Scientist: The target is peptide-methionine (S)-S-oxide reductase from Bacteroidota, possibly a single domain of it: MGYSTVLFQNKKYGVTRTDFNEGRSTKVYAEALGGNDYISFNFYISEKGGQLRPCEMPRDKVIDFLNNYMPI

The starting design is a nanobody, with both chains numbered sequentially rather than by an antibody scheme: QWQLVESGGGLVQAGGSLRLSCTASGFTVSTNHMAWYRQTAGNEREWVAFILAWGLTNYAKSVKGRFTISRDNAKNTVYLQMNSLKPEDTAVYYCATDDGRENLPGNFDYWGQGTPVTVSS

Predicted starting complex, target first:
């Protein structure tokens, strides 16, 4: 849980993580510090596996962020 | 082809510690979401902890603060460090993984055979 800063595509993003449902649900919201871009998704875990669900944005955009961000 | 082998289970007294290992073959653990589940006789399997390919971790409320999931990519192994064990932690522990594709639905398709843990009072 919490807030962190990462680099993605040479821009700084503020990343907020919030956990729900006794750890079974996680919301991640990353916003460019310039304010012109964001990444938003949920992750859910169940007895059968886990699901990544983008929040009103293309799945490929979320996957690109997750594969290419660098913690600062 | 893809295999997961759990080890490290056993008998331990309440308050004790165990470290479980899940060694993978056929794929690299860092490319996949990995999780630990546990199951007691007559009950549904319950989620314990996950570590995602991109490093995000979380824990079920019943184990948070006592258990730690970690990954050693050089040994292709995921660990579950279990501290302050309680009798209700008695279960068969399984590790599981997805197919590495981020597909929907997000089922874990690969499961180990399990390692039993018994916590006596």

How does it sit?

Colleague: All structures and binding effects here are a model's predictions, presumably reasonable but unmeasured. The binder's framework Trp47 and CDR2 Phe50 and Leu52 cover a strand surface bearing target Phe43 and Ile45. Binder Trp54 lies against target Leu52 and Leu66, while CDR3 forms backbone hydrogen bonds with target Lys48 and Gly50.

Scientist: What does the replacement Phe50Leu do in CDR2?

Colleague: It is computed to be unfavorable. The ring rests on target Phe43 and Ile45, and with leucine the binder cannot be placed reliably. The smaller side chain may cover this hydrophobic patch less well.

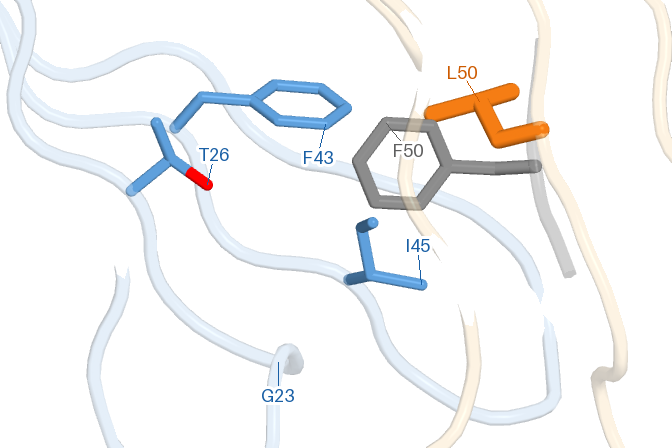
Phe50Leu is shown with the old side chain gray, the new one orange, and target Gly23, Thr26, Phe43 and Ile45 blue. Throughout, dashed lines are the polar contacts of just the one model drawn; a bond that most other predictions lack is treated as absent in the text.

Scientist: And Trp54Ser in CDR2 with Asn107Pro in CDR3?

Colleague: The predicted effect is strongly negative, and the pose is uncertain. Serine removes the large ring against target Leu52 and Leu66. Binder Asn107 only grazes target Lys48 and Gly49, but proline could distort its loop, so either replacement may contribute.

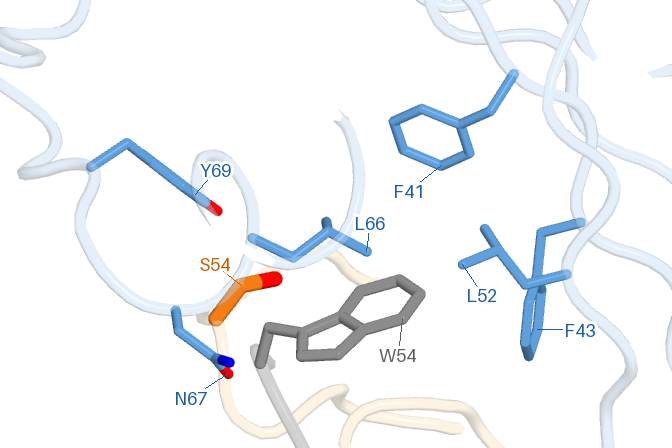
Trp54Ser is shown with target Phe41, Phe43, Leu52 and Leu66.

Scientist: What about Trp54Asn alone?

Colleague: That is computed to be unfavorable, with no dependable pose. A small polar amide presumably cannot reproduce tryptophan's packing against the target leucines.

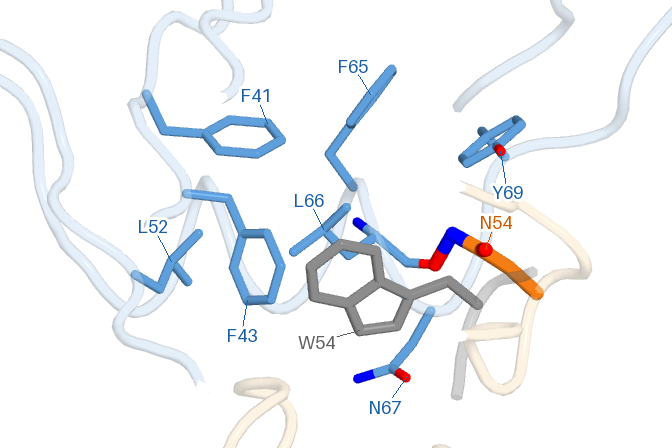
Trp54Asn appears beside target Leu52, Leu66 and Tyr69.

Scientist: How do Ala53Arg in CDR2 and Pro105Arg in CDR3 fare?

Colleague: Their predicted effect is strongly positive, and both enter the parent sequence, the best design so far. Binder Ala53 has no stable contact, whereas Arg53 brushes target Asn67. Binder position 105 skims target Gln51 before and after. Nearby, binder Trp54 gains packing on target Ile63 and a hydrogen bond to Asn67. The benefit may therefore be indirect, and neither arginine can be credited alone.

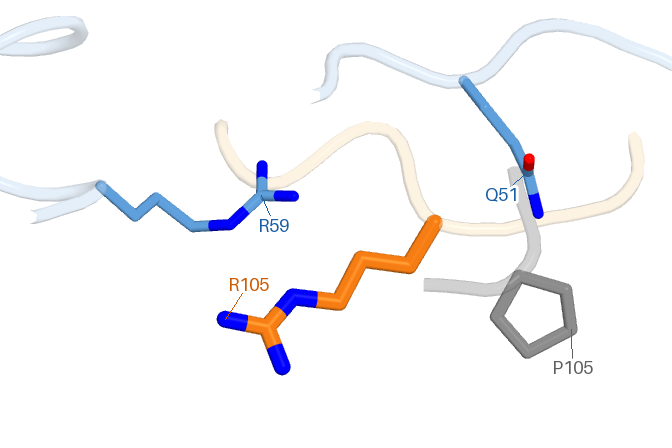
Pro105Arg is shown with target Gln51 and Arg59.

Scientist: What happens with His33Ser in CDR1?

Colleague: It is computed to be favorable and joins the parent sequence. Neither side chain steadily touches the target, so direct contacts do not explain this. Elsewhere, binder Arg45 gains a hydrogen bond to target Glu47's backbone, and binder Asn103 meets target Ile63, perhaps because the binder settles differently.

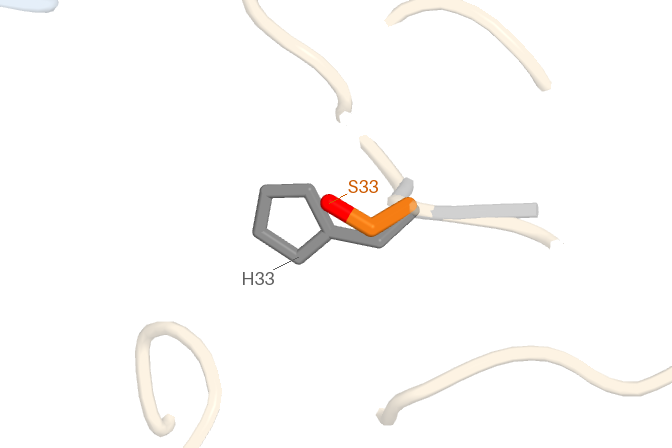
His33Ser is shown with no target residue close enough to draw.

Scientist: Suppose a trial combines Trp54Asn and Asn58Phe in CDR2 with Gly106Leu in CDR3.

Colleague: The predicted effect is strongly negative. Binder Asn54 hydrogen-bonds to target Leu66's backbone but lacks tryptophan's packing on target Leu52, Ile63 and Leu66. Binder position 58 trades its hydrogen bond to target Asp19 for packing on Thr26 and Phe43. Binder Leu106 keeps the backbone bond to target Gly50, so the CDR2 losses seem likelier causes.

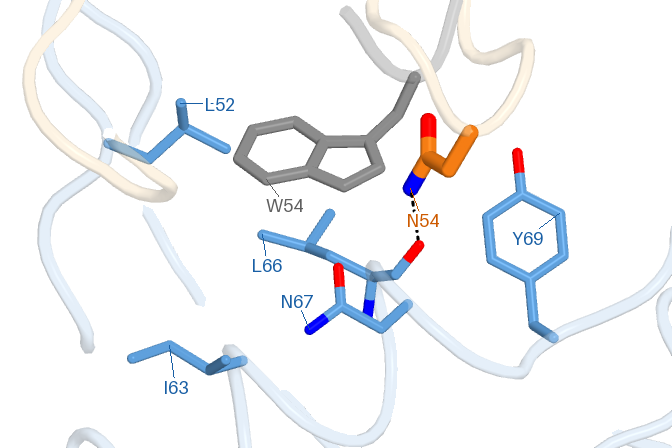
Trp54Asn is drawn with target Leu52, Ile63, Leu66 and Asn67.

Scientist: And Leu52Arg in CDR2 with Leu104Val and Phe108Tyr in CDR3?

Colleague: Together they are computed to be highly unfavorable, leaving no trustworthy pose. In the parent sequence, binder Leu52 and Leu104 both touch target Phe43, and binder Phe108 rests on target Ile45 and Gly49. Adding charge and shortening a side chain beside this nonpolar surface may be costly, though the causes cannot be separated.

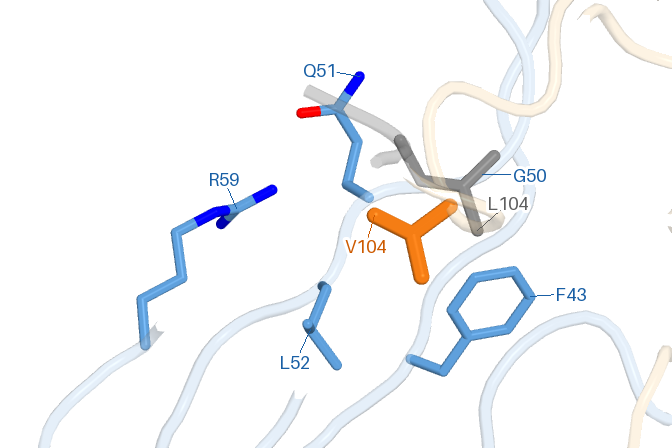
Leu104Val appears with target Phe43, Gln51 and Leu52.

Scientist: What does Trp54Ser do by itself?

Colleague: Its predicted effect is strongly negative, and the binder's placement becomes unclear. Here tryptophan contacts target Leu52, Ile63 and Leu66 and hydrogen-bonds to Asn67. Serine is probably too small and polar to fill that space.

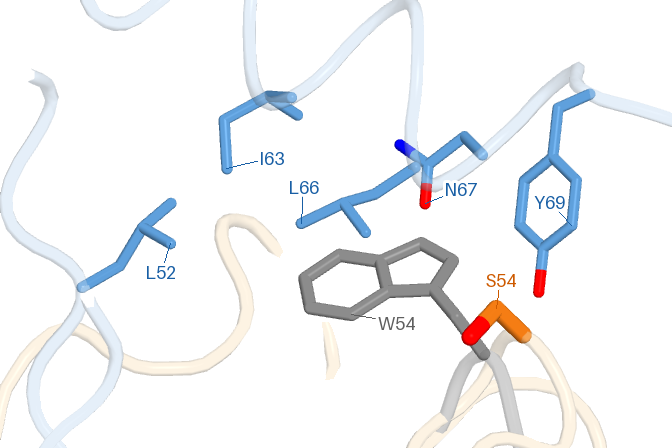
Trp54Ser is shown beside target Leu52, Ile63, Leu66 and Asn67.

Scientist: How about Leu52Thr, Arg53Tyr and Thr57Gln, all in CDR2?

Colleague: The set is computed to be favorable and is carried into the parent sequence. Binder Tyr53 turns a glancing contact with target Asn67 into a hydrogen bond. Binder Thr52 still touches target Phe43, and Gln57 retains the backbone bond to target Arg17. Binder Trp54 exchanges its contacts with target Ile63 and Asn67 for packing on Phe41 and Phe43. The new bond and aromatic packing may both help, but no replacement is isolated.

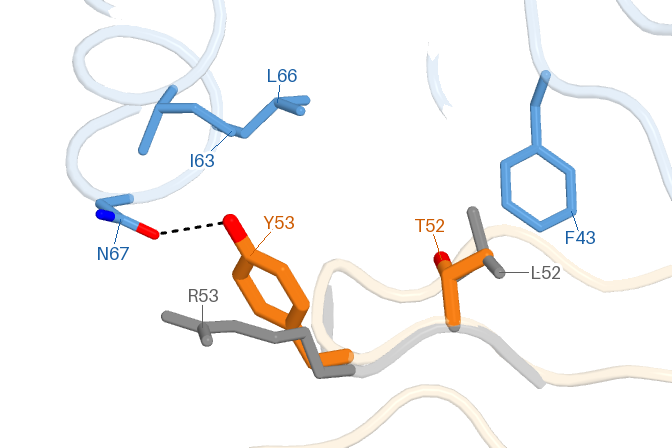
Arg53Tyr and Leu52Thr are shown with target Phe43, Ile63, Leu66 and Asn67.

Scientist: What follows from Phe50Thr and Tyr59Arg in CDR2 plus Arg105Ser in CDR3?

Colleague: A strongly negative predicted effect. Binder Thr50 keeps contact with target Ile45 but loses Phe43, while binder positions 59 and 105 touch only lightly before and after. Losing the ring is a plausible cause, consistent with Phe50Leu.

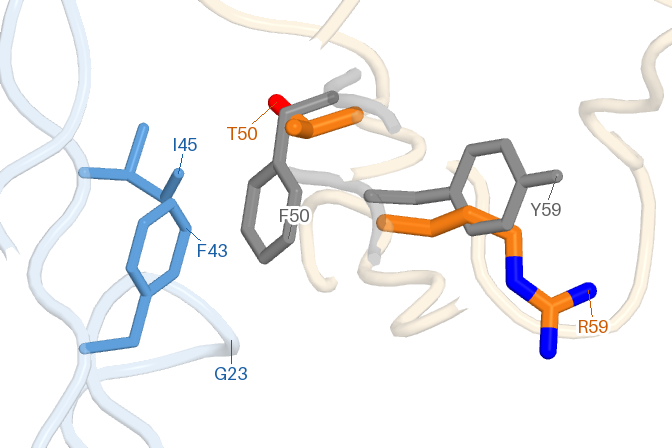
Phe50Thr and Tyr59Arg appear with target Gly23, Phe43 and Ile45.

Scientist: And Leu104Pro with Asn107Pro in CDR3?

Colleague: This trial is computed to be highly unfavorable. Binder Leu104's backbone hydrogen bond to target Gln51 disappears, while binder position 107 remains peripheral. Proline lacks an amide hydrogen and restricts the backbone, so the pair may spoil the loop's fit along the target strand.

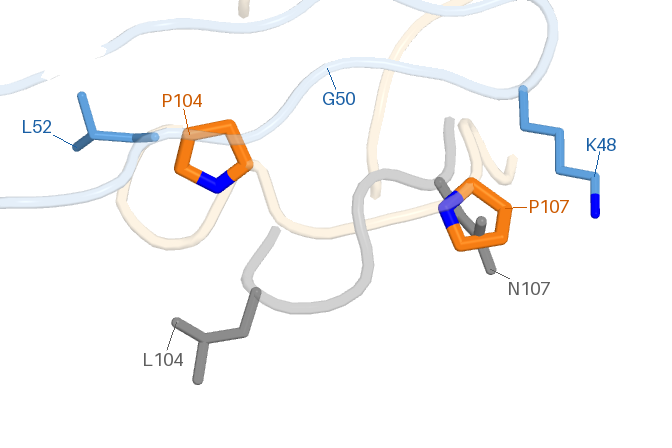
Leu104Pro and Asn107Pro are shown near target Lys48, Gly50 and Leu52, with the old binder laid onto the new pose.

Scientist: What of Gly106Tyr and Phe108Tyr in the same loop?

Colleague: The predicted effect is negative. Binder Tyr106 packs against target Gln51, which glycine only brushes, and Tyr108 preserves phenylalanine's packing and its backbone bond to target Lys48. These contacts do not explain the decline.

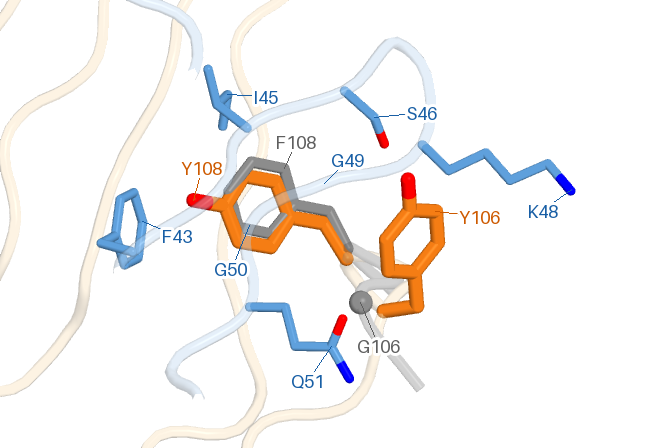
Phe108Tyr and Gly106Tyr are drawn with target Ile45, Lys48, Gly49, Gly50 and Gln51.

Scientist: How does Asn58Phe fare alone?

Colleague: It is computed to be highly unfavorable. The ring reaches target Thr26, Phe43 and Ile45, but the hydrogen bond to Asp19 is gone. Binder Tyr37 also loses packing on target Ser46 and a bond to Gly49. Added hydrophobic contact apparently cannot make up for depriving a carboxylate of its partner and disturbing other contacts.

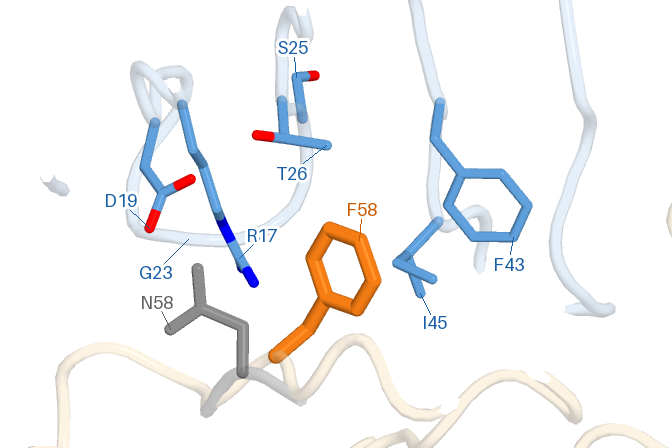
Asn58Phe appears with target Asp19, Thr26, Phe43 and Ile45.

Scientist: And Trp54Asn together with Leu104Pro?

Colleague: The predicted effect is strongly negative, and no reliable pose emerges. The pair removes the ring contacting target Phe41, Phe43, Leu52 and Leu66 and alters the backbone that bonds to target Gln51. Both may contribute.

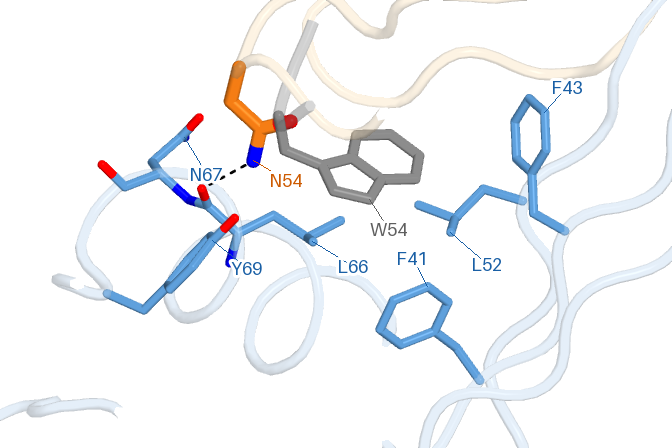
Trp54Asn is shown among target Phe41, Phe43, Leu52 and Leu66.

Scientist: What if Tyr53Arg accompanies Trp54Asn?

Colleague: That pairing is computed to be highly unfavorable, with the binding geometry unresolved. Binder Tyr53, which bonds to target Asn67, goes along with the tryptophan. Arginine is tolerated there in an earlier parent sequence, so the missing tryptophan probably matters more.

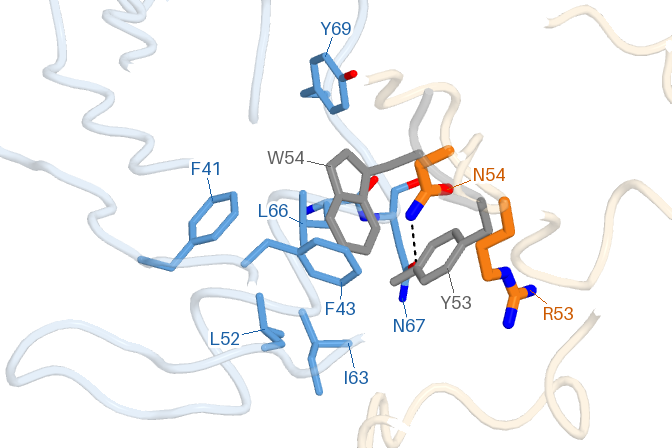
Trp54Asn and Tyr53Arg appear with target Phe43, Leu66 and Asn67.

Scientist: And Trp54Ser with Glu102Arg in CDR3?

Colleague: The predicted effect is strongly negative, and the pose is in doubt. Binder Glu102 lies against target Leu52 and has a backbone bond to target Arg59, so arginine might introduce charge repulsion. However, Trp54Ser alone carries a large predicted cost and could suffice.

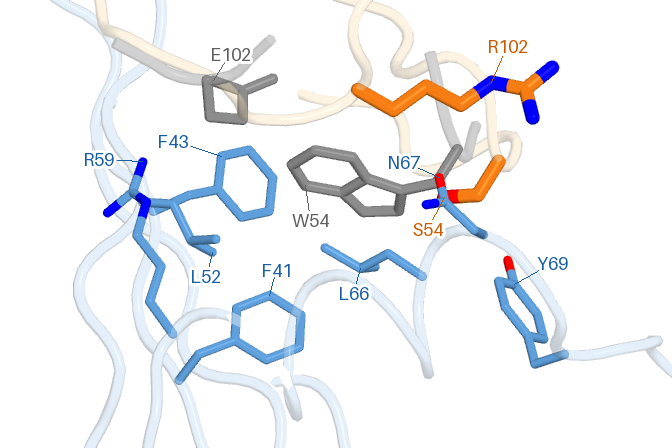
Trp54Ser and Glu102Arg are shown with target Leu52, Arg59 and Leu66.

Scientist: Which design ranks highest overall?

Colleague: The one carrying His33Ser, Leu52Thr, Ala53Tyr, Thr57Gln and Pro105Arg relative to the start. It is computed to be far more favorable than the starting design, with a confidently predicted interface: QWQLVESGGGLVQAGGSLRLSCTASGFTVSTNSMAWYRQTAGNEREWVAFITYWGLQNYAKSVKGRFTISRDNAKNTVYLQMNSLKPEDTAVYYCATDDGRENLRGNFDYWGQGTPVTVSS

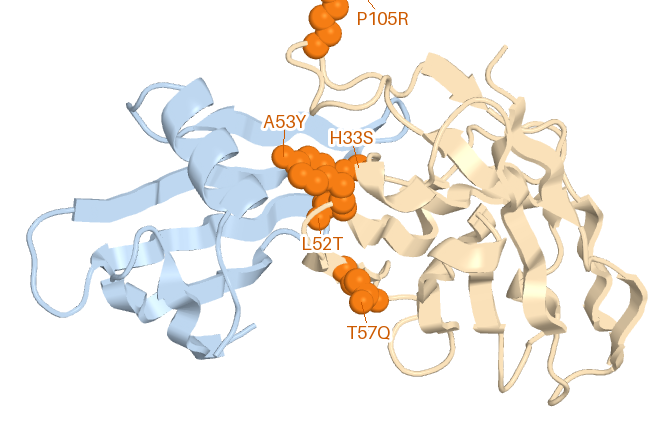
The whole final complex is shown with the target pale blue, the binder pale orange, and side chains differing from the start as orange spheres.

Scientist: So what does this target want from a binder?

Colleague: The predictions favor aromatic cover for its hydrophobic surface: binder Trp54 against target Phe41, Phe43, Leu52 and Leu66, and binder Phe50 against target Phe43 and Ile45. Binder Trp47 and Phe108 also cover Ile45, though their individual contributions are untested.

Around that core, they favor polar partners, most clearly binder Asn58 for target Asp19 and possibly binder Tyr53 for target Asn67. Serine is preferred to histidine at binder position 33, and CDR3 seems best left able to form backbone bonds with target Lys48 and Gln51.

In the binder, they disfavor small polar residues at 54, a smaller side chain at 50 and phenylalanine at 58. From combined replacements only, they also argue against prolines at 104 and 107 and tyrosines at 106 and 108.